Scientist: The target is the dynein light chain, with this sequence: MAAYNKAVIKSVDLSDVMQQDAVDVAKEAVSRNVIERDIATYIKAEFDLKYSHTWHCVAGQNHGNYFTYEARHFIHFMLGHLSLLLFKAG
The starting antibody, heavy chain then light chain, each numbered sequentially, is: VH: QVQLKQSGPGLVQPSQSLSITCTVSGFSLTSYGVHWVRQSPGKGLEWLGVIWYDDSKDYNTPFTSRLSINKDNSKSQVFFKMNSLQSNDTAIYYCARHPTSSGGEEIYWGQGTLVTVSA VL: DILLTQSPVILSVSPGERVSFSCRASQSVLNLLHWYQQRTNGSPRLLIKYADTLVSGIPSRFSGSGSGTDFTLSINSVESEDIADYYCQQTLEWPLTFGAGTKLELK

Co-folded model of the target and the binder:
């Protein structure tokens, strides 16, 4: 949807290349999917395909989460009003 | 331009090991993973495994005990080794670089290595 | 593992005809479904990515549609160079899997 055109990085421990990919993949995911679970599944699947296992993605209301992630493999960003959390743990 | 060029033997005796080298150009092995896929009359196209930019590996479950994928980043080479070949391992073996959804990048395949395991 | 079922096994057509290839997934793969062409003695060649996106350099007579479990590849006017095997592939879940293929041949 057009409502997801602007990305705002909230917290990041991720390379510049992967940050750009996260935003680009998320824009594609929201353009093709409306259900937050499918958006998160899309983003996770694309990062597993490019950047090895295991990535996890949370879309929507994720501000109360706590977890341990692999160093340099975490990003939290907004795409419009959608909150997206993407990280590698495994 | 991106290329993947394969070398290795075409005829293998039963129980022997298969070794194929995939030499890549036009991209860095420190930036992309390289996948291995085989194509056989019995099972068609079958994903075997991948070596990632950071040397981590994923193998399809049936192959975990006999497949080893390694690389040398400075030589732009990926090494595929599979042990204990049998006749049903006769196939064309490919290395490939898979694109991401975010770019205009294409999937690129090696030319294939025909491997025949004599009965 | 996600099973991809392609039908029919063989399509026999005359040049200029419209053809469609079917791929059905055993569970939803969203739009993470891709189509390949393989000519005799060639490596697979990506035609359509993400169900409906034509790859650069592929003729516009090729198109794709579908999402979830049911997908279609179409050629709106078959040319002799299109004689090949066609495969679908999913990238939602590991292991990555392919359909068994549909052979396109001339009558």
């Amino acid at each position: 949807m057009a409502a997801y055109n602007k990305a705002v990085i909230k917290s990041v421990d991720l390379s510049d290349v992967m940050q750009q990919d996260a935003v680009d993949v998320a824009k594609e995911a929201v353009s093709r999917n409306v259900i937050e679970r499918d958006i998160a599944t899309y983003i996770k699947a694309e990062f597993d395909l490019k950047y090895s296992h295991t990535w996890h993605c949370v879309a929507g209301q994720n501000h109360g989460n706590y977890f341990t992630y692999e160093a340099r493999h975490f990003i939290h960003f907004m795409l419009g009003h959608l909150s997206l959390l993407l990280f590698k743990a495994g | 331009q991106v290329q993947l060029k394969q070398s290795g033997p075409g005829l293998v005796q039963p129980s022997q090991s298969l070794s194929i080298t995939c030499t890549v150009s036009g991209f860095s092995l420190t930036s992309y993973g390289v996948h291995w896929v085989r194509q056989s009359p019995g099972k068609g196209l079958e994903w075997l495994g991948v070596i990632w930019y950071d040397d981590s590996k994923d193998y399809n479950t049936p192959f975990t005990s006999r497949l080893s994928i390694n690389k040398d980043n400075s030589k732009s080479q990926v090494f595929f080794k599979m042990n204990s070949l049998q006749s049903n391992d006769t196939a064309i073996y490919y290395c490939a670089r898979h694109p991401t959804s975010s770019g205009g990048e294409e999937i690129y395949w090696g030319q294939g290595t025909l491997v025949t395991v004599s009965a | 593992d996600i099973l991809l079922t392609q039908s029919p096994v063989i399509l026999s057509v005359s040049p200029g005809e419209r053809v469609s290839f079917s791929c059905r997934a055993s569970q939803s793969v969203l739009n993470l479904l891709h189509w390949y062409q393989q000519r005799t003695n060639g490596s697979p060649r990506l035609l359509i990515k993400y169900a409906d996106t034509l790859v650069s350099g592929i003729p516009s007579r090729f198109s794709g549609s579908g999402s979830g479990t049911d997908f279609t590849l179409s050629i709106n006017s078959v040319e002799s160079e299109d004689i090949a095997d066609y495969y679908c592939q999913q990238t939602l879940e590991w292991p990555l899997t392919f359909g068994a293929g549909t052979k396109l041949e001339l009558k």
Every effect discussed here rests on how a structure prediction model scores the interface, so structures and outcomes alike are computed, not measured. In the first trial, what does light-chain L30I + N31L + D52S, two replacements in CDR-L1 and one in CDR-L2, do to affinity for the target?

Colleague: Lowers it, by a wide margin, on the predictions. Light-chain L30 packs against the target's D38, T41 and Y42, but I30 only grazes D38. N31 sits on the target's R32, while L31 just brushes N33. D52 forms a salt bridge with R32, and S52 has no steady contact. Losing the negative charge opposite R32 probably hurts, though the three changes can't be separated. The baseline, meaning the best design so far, is still the starting antibody.

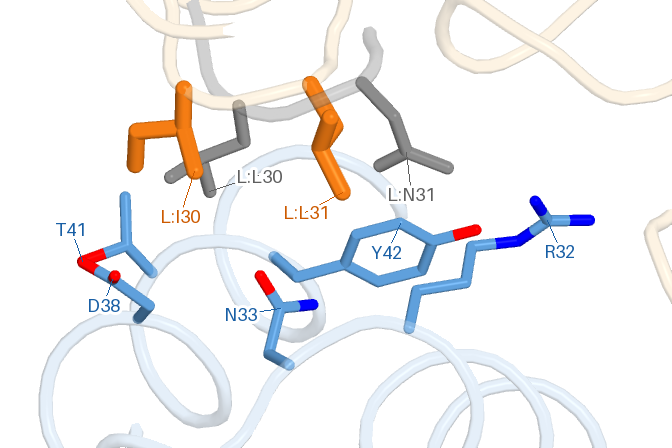
Light-chain L30I and N31L, old side chains gray and new ones orange, with the target's R32, N33, D38, T41 and Y42 in blue. Here and below, any dashes link polar atoms that lie close in one sampled model; a bond that most other predictions lack is treated as absent in the text.

Scientist: Next, heavy-chain G103K in CDR-H3 with light-chain E93D + W94F in CDR-L3. Describe the predicted binding consequence.

Colleague: Improvement. Light-chain W94 packs on the target's D48, L49 and H53 and hydrogen-bonds to H53; F94 keeps D48 and L49 but gives up H53. Heavy-chain G103 has no steady contact, whereas K103 lightly touches D24, an oppositely charged partner. Light-chain position 93 makes no steady contact before or after. That new touch may help, but nothing here isolates it. All three replacements enter the baseline.

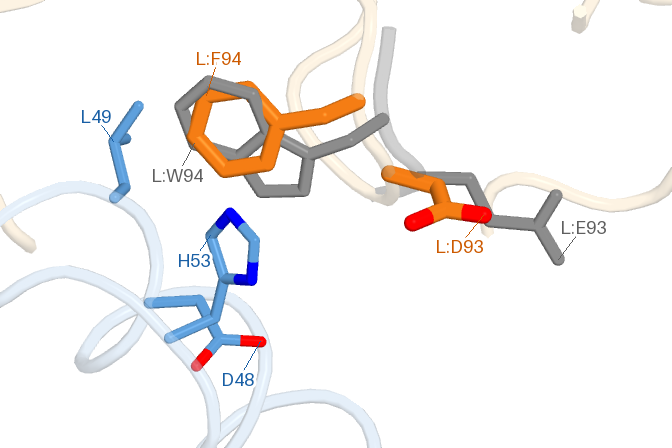
Light-chain W94F and E93D beside the target's D48, L49 and H53.

Scientist: Now a single replacement in CDR-L1, light-chain L32M. After it, how well is this binder predicted to bind?

Colleague: Probably far less well than the baseline. L32 packs on the target's Y42, and M32 does too, while also reaching E46. Elsewhere, light-chain N31 loses its hydrogen bonds to R32 and N33, and heavy-chain D54 loses a salt bridge with K88. Both side chains at 32 are hydrophobic, and the direct contact isn't lost, so the contacts don't really explain so large a drop. L32 stays.

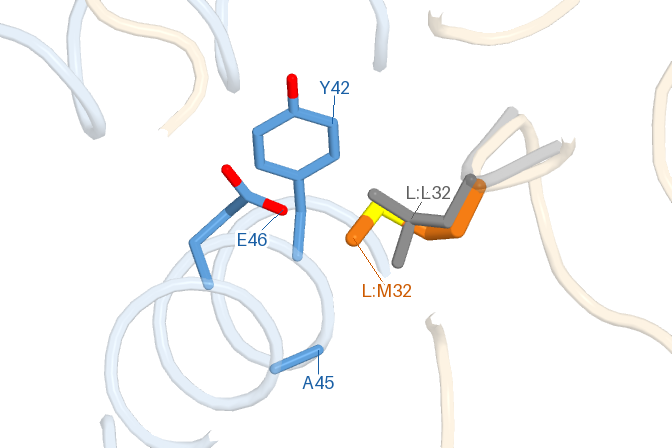
Light-chain L32M with the target's Y42, A45 and E46.

Scientist: What does heavy-chain S102N, in CDR-H3, together with light-chain T91S + L96T, in CDR-L3, do to predicted affinity?

Colleague: Lowers it, and heavily. In the baseline, heavy-chain S102 hydrogen-bonds to the target's D21, and light-chain T91 and L96 both pack on L49. With the replacements, the model no longer settles on a reliable placement of the antibody, so there are no new contacts to read. Putting a smaller, polar threonine where leucine met L49 may contribute, but the trial can't say which change matters most. The baseline is unchanged.

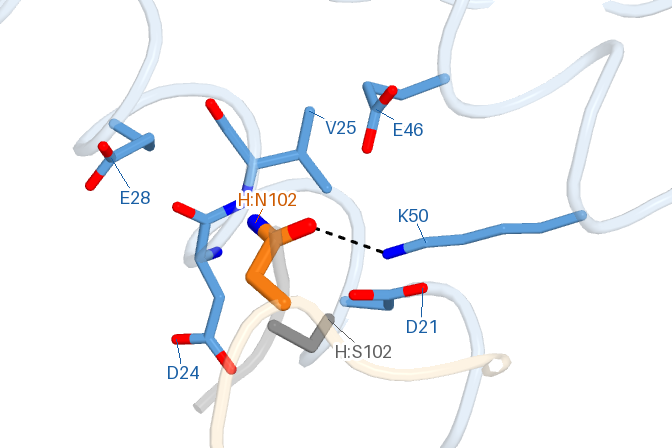
Heavy-chain S102N near the target's D21, D24, V25, E28, E46 and K50.

Scientist: Light-chain L96Y alone, then. Describe its predicted binding consequence.

Colleague: Decline. Y96 still packs on the target's L49, as L96 does. The losses are on the heavy chain: Y32 and T100 come away from K50, and S101 from E28. Tyrosine is bulkier than leucine, so it may disturb its surroundings even while holding its own contact. L96 is kept.

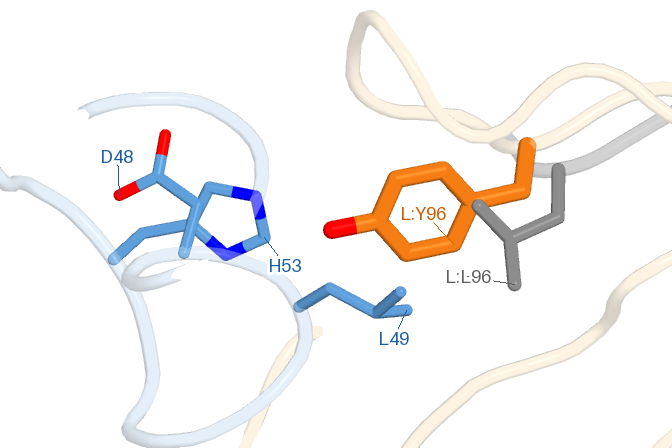
Light-chain L96Y with the target's D48, L49 and H53.

Scientist: After light-chain Y50G, in CDR-L2, how well does the model expect this binder to bind?

Colleague: Probably less well than the baseline. Y50 packs on the target's R32, Y42 and E46 and hydrogen-bonds to E46, while its backbone hydrogen-bonds to R32. G50 keeps only that backbone bond. Glycine has no side chain to fill the space, which likely accounts for much of the loss. Y50 remains.

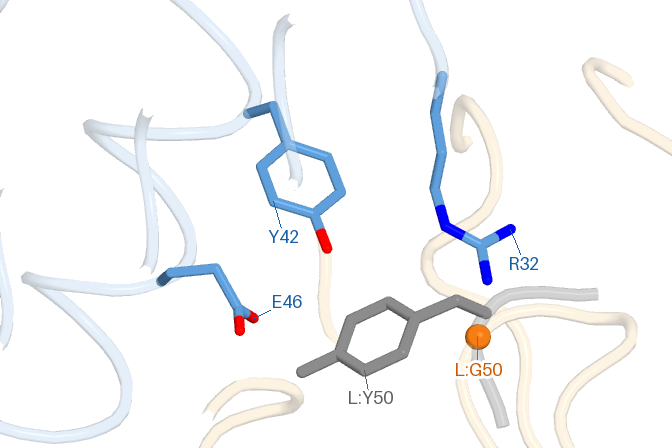
Light-chain Y50G with the target's R32, Y42 and E46.

Scientist: What does heavy-chain W52F, in CDR-H2, do to predicted affinity for the target?

Colleague: Raises it. W52 packs on the target's Y51, S52 and H53; F52 holds Y51 and S52 and trades H53 for K50. Heavy-chain D58 and light-chain F94 now pack on H53 instead. The smaller ring may fit better while staying aromatic. This is a lone replacement, so the predicted gain belongs to it, and F52 joins the baseline.

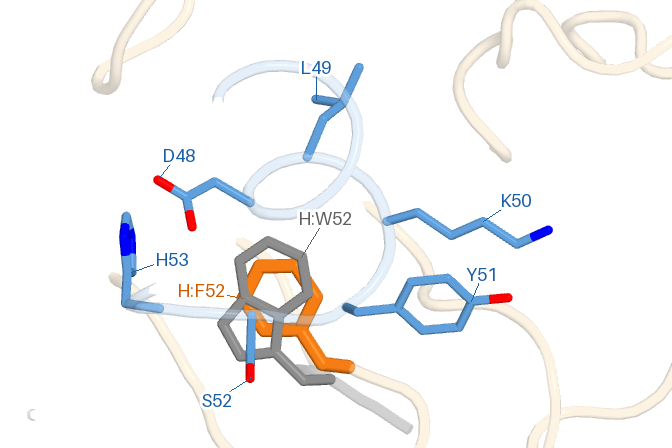
Heavy-chain W52F with the target's D48, L49, K50, Y51, S52 and H53.

Scientist: Three replacements in CDR-H2: heavy-chain F52I + Y53E + D58E. A verdict on the predicted binding consequence?

Colleague: Decline. I52 keeps the target's Y51 and S52 but loses K50. Y53 packs on M18 and Y51 and hydrogen-bonds to H73; E53 retains only Y51. E58 preserves the hydrogen bond to H53 that D58 makes, but not the packing. A charged glutamate is a poor substitute for an aromatic ring against M18, which may be part of the story. The changes aren't separable, and none is adopted.

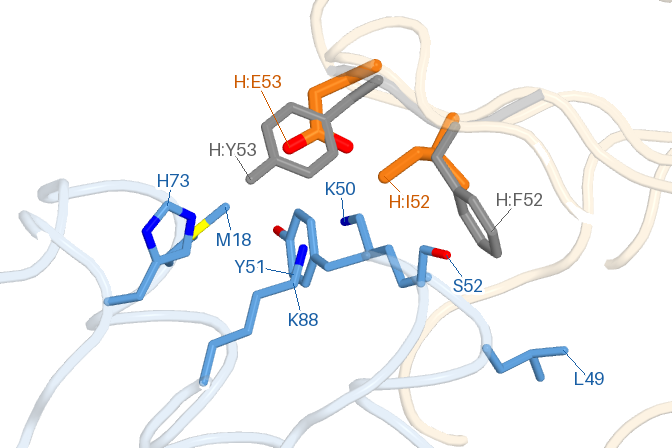
Heavy-chain F52I and Y53E with the target's M18, L49, K50, Y51, S52, H73 and K88.

Scientist: After light-chain Y50F + D52N + F94I, spanning CDR-L2 and CDR-L3, how well is the binder predicted to bind?

Colleague: Probably less well than before. F50 still packs on the target's Y42 and E46, and on R32, but the hydrogen bonds to E46 and R32 are gone. N52 replaces a salt bridge to R32 with a hydrogen bond. F94 packs on D48, L49 and H53, while I94 only skims H53. Less charge pairing and less aromatic contact both plausibly cost something, in unknown shares. The baseline holds.

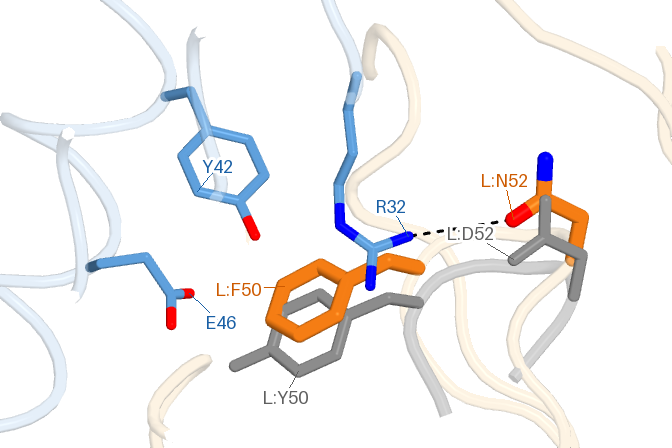
Light-chain Y50F and D52N with the target's R32, Y42 and E46.

Scientist: What does heavy-chain Y53R + S102V with light-chain L30F do to predicted affinity?

Colleague: Lowers it. Heavy-chain R53 keeps the target's Y51 but drops M18 and the hydrogen bond to H73. S102 hydrogen-bonds to D21; V102 merely touches D24 and V25. Light-chain F30 packs on T41 and R37, giving up D38 and Y42. Valine's side chain can't hydrogen-bond, which fits the loss at D21, but the overall drop can't be assigned to one change. All three are dropped.

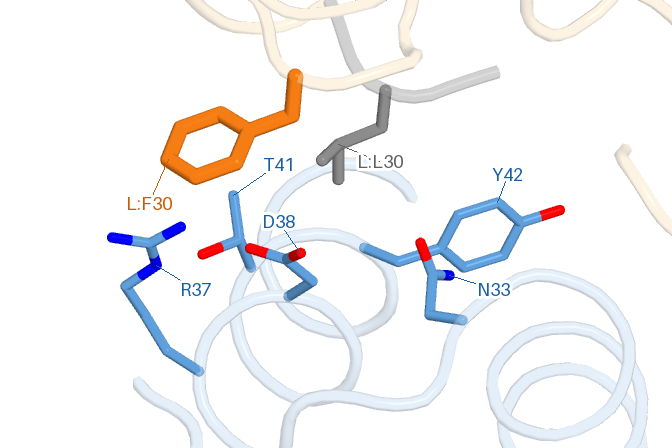
Light-chain L30F with the target's N33, R37, D38, T41 and Y42.

Scientist: Heavy-chain F52L with light-chain N31S + L96P. The predicted binding consequence?

Colleague: Decline. Heavy-chain L52 packs on the target's Y51 and S52 but not K50. Light-chain N31 packs on R32 and Y42, where S31 only brushes them, and P96 has just a faint touch on L49 in place of L96's packing. Contact thins at all three positions, perhaps because each new side chain is smaller. The baseline stays put.

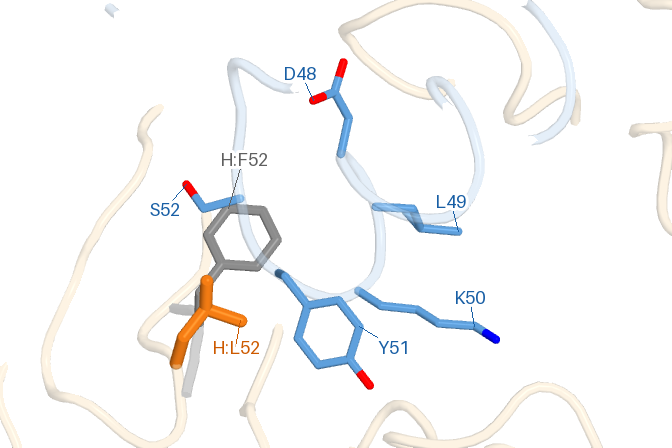
Heavy-chain F52L with the target's D48, L49, K50, Y51 and S52.

Scientist: After heavy-chain G33P + T100V, in CDR-H1 and CDR-H3, and light-chain N31T, in CDR-L1, how well does the model expect this binder to bind?

Colleague: Probably better than the baseline. Heavy-chain P33 lightly touches the target's L49 and K50, where G33 reaches only K50. V100 packs on K50 as T100 does. Light-chain T31 touches R32 and Y42 more weakly than N31. Heavy-chain S102 gains E28, yet D54 loses its salt bridge with K88. With gains and losses so mixed, the contacts don't clearly explain the result. All three replacements are carried forward together.

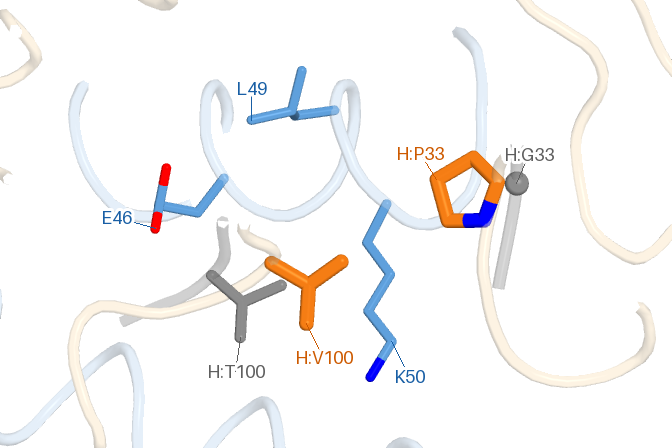
Heavy-chain T100V and G33P with the target's E46, L49 and K50.

Scientist: What does heavy-chain D58N, in CDR-H2, do to predicted affinity?

Colleague: Leaves it about unchanged. D58 hydrogen-bonds to the target's H53, and N58 only grazes it. Light-chain F94 also stops packing on H53. Asparagine is similar in size but uncharged, so the negative charge here is apparently worth little. D58 is retained.

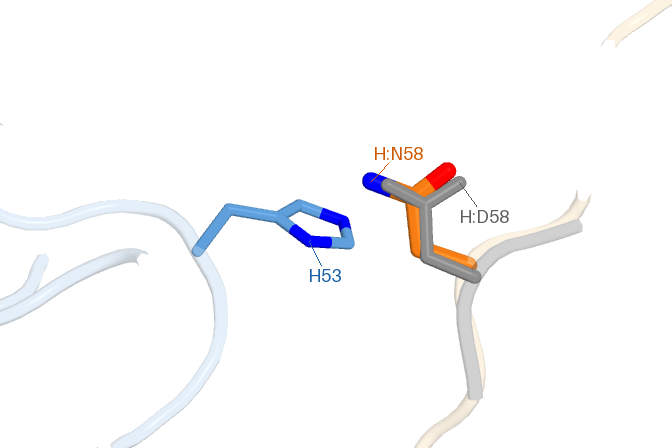
Heavy-chain D58N with the target's H53.

Scientist: Heavy-chain F52W with light-chain L30N + L32A. Describe the predicted binding consequence.

Colleague: Decline, and a large one. Heavy-chain W52 keeps the target's K50, Y51 and S52 and adds L49. On the light chain, N30 holds T41, with a hydrogen bond, but loses D38 and Y42; L32 packs on Y42 and E46, and A32 has no steady contact. Shrinking leucine to alanine likely leaves a gap, though it isn't tested alone. The baseline is as it was.

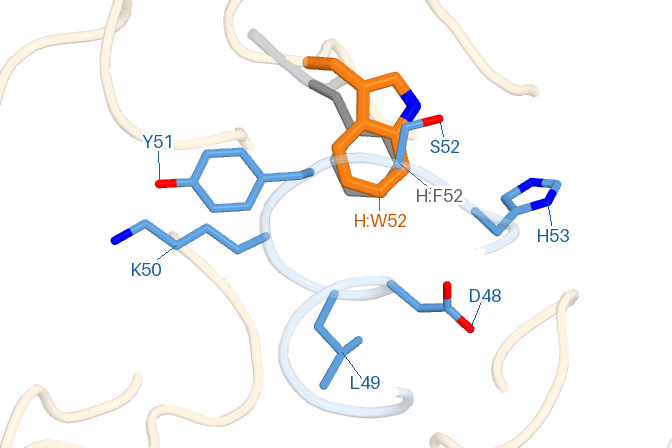
Heavy-chain F52W with the target's D48, L49, K50, Y51, S52 and H53.

Scientist: After heavy-chain V100T + K103G and light-chain F94W, how well is the binder predicted to bind?

Colleague: Probably about as well as before. Heavy-chain T100 touches the target's K50 and E46 lightly, where V100 packs on K50. K103 has a salt bridge with D24, which G103 can't make. Light-chain W94 keeps L49 and H53 but not D48. Perhaps that salt bridge adds little, or perhaps one change offsets another. The baseline keeps V100, K103 and F94.

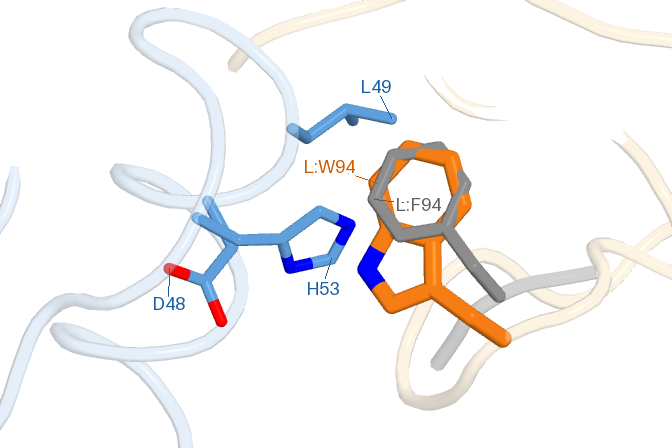
Light-chain F94W with the target's D48, L49 and H53.

Scientist: What does heavy-chain H98W, in CDR-H3, with light-chain L30F + F94R do to predicted affinity?

Colleague: Lowers it sharply. Heavy-chain W98 packs on the target's L49, which H98 barely reaches. Light-chain F30 keeps D38 and T41 but loses Y42. R94 hydrogen-bonds to H53 and to the backbone of D48, but no longer packs on L49. A charged arginine is a poor match for hydrophobic L49, one likely factor among three changes. None is taken up.

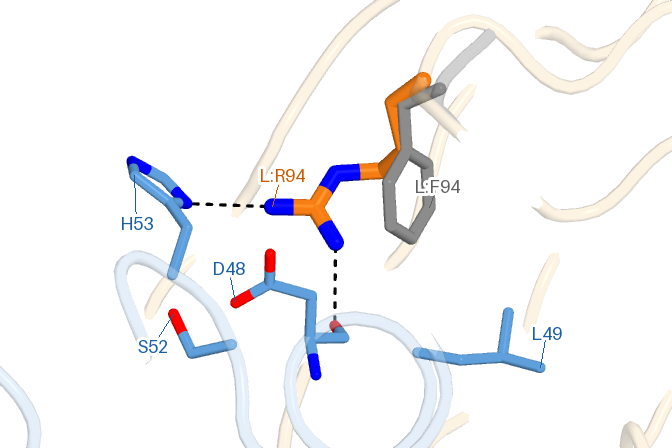
Light-chain F94R with the target's D48, L49, S52 and H53.

Scientist: Heavy-chain S31G, in CDR-H1. A verdict on the predicted binding consequence?

Colleague: None, or close to it. S31 barely meets the target's K50, and G31 does the same. With so little contact at stake, removing a small side chain plausibly changes little. S31 stays.

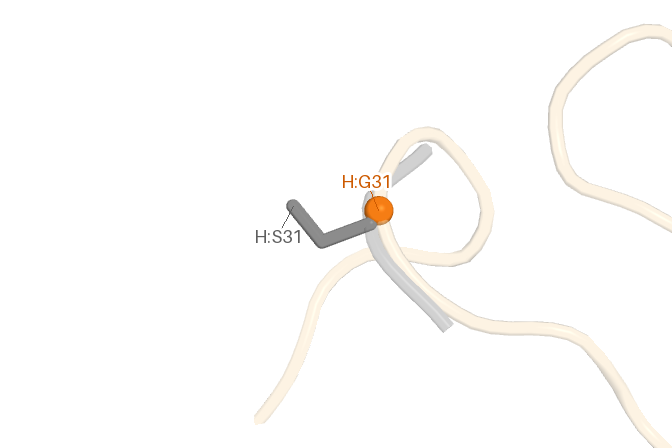
Heavy-chain S31G, with no target residue close enough to be drawn.

Scientist: After heavy-chain P33A + F52D + S102R, one replacement in each heavy-chain CDR, how well does the model expect the binder to bind?

Colleague: Probably far less well than the baseline. A33 touches the target's L49 and K50 lightly, just as P33 does. D52 packs only on S52, losing K50 and Y51. S102 contacts E28 with a hydrogen bond; R102 instead forms a salt bridge with D21, but sits near K50, which is also positive. Swapping an aromatic ring for a small charged group probably hurts, though the trial doesn't isolate it. The baseline is unchanged.

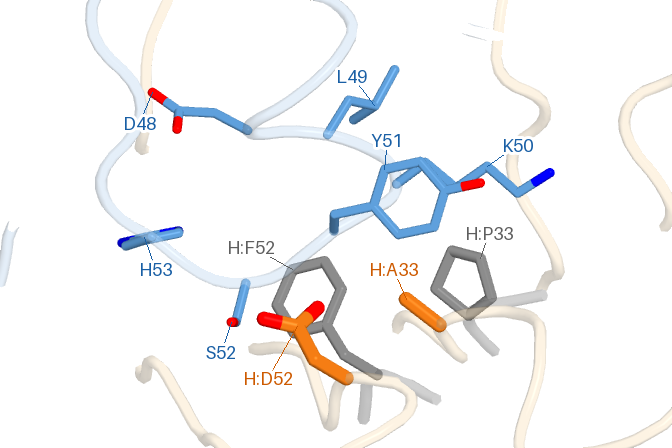
Heavy-chain F52D and P33A with the target's D48, L49, K50, Y51, S52 and H53.

Scientist: Which design is the overall best, then, and how does it compare with the start?

Colleague: The one set by the G33P + T100V + N31T trial, predicted to be far better than the start. It carries heavy-chain G33P + W52F + T100V + G103K and light-chain N31T + E93D + W94F. Its sequence is: VH: QVQLKQSGPGLVQPSQSLSITCTVSGFSLTSYPVHWVRQSPGKGLEWLGVIFYDDSKDYNTPFTSRLSINKDNSKSQVFFKMNSLQSNDTAIYYCARHPVSSKGEEIYWGQGTLVTVSA VL: DILLTQSPVILSVSPGERVSFSCRASQSVLTLLHWYQQRTNGSPRLLIKYADTLVSGIPSRFSGSGSGTDFTLSINSVESEDIADYYCQQTLDFPLTFGAGTKLELK

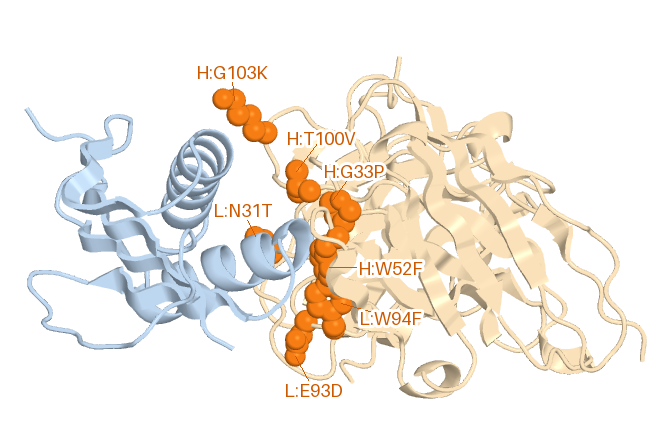
The whole final complex, target pale blue and binder pale orange, with the side chains that differ from the start as orange spheres.

Scientist: So what does this target want from a binder?

Colleague: The predictions favor an aromatic residue at heavy-chain 52, against the target's K50, Y51 and S52. Phenylalanine beats tryptophan there in a direct comparison; isoleucine, leucine and aspartate appear only in losing combinations.

On the light chain, they favor leucine at 32, over Y42 and E46, and at 96, over L49. M32 and Y96 each lose alone, so being hydrophobic or keeping the contact isn't enough. Tyrosine suits 50, where glycine alone loses. Its hydrogen bond to E46 may matter too, since phenylalanine also falls short, but in company.

Other preferences are less certain, because the evidence comes from combined replacements: an acid at light-chain 52 facing R32, leucine at light-chain 30, an aromatic at light-chain 94, tyrosine at heavy-chain 53 and serine at heavy-chain 102. Heavy-chain 31 and 58 look tolerant of the single changes tried. P33, V100 and light-chain T31 arrive together, so their separate worth is unknown, as is that of K103.

What to avoid, on these predictions, is trading the ring at heavy-chain 52 or light-chain 94 for a charge, cutting back the side chains at light-chain 32 and 50, or assuming that a new contact means a better binder.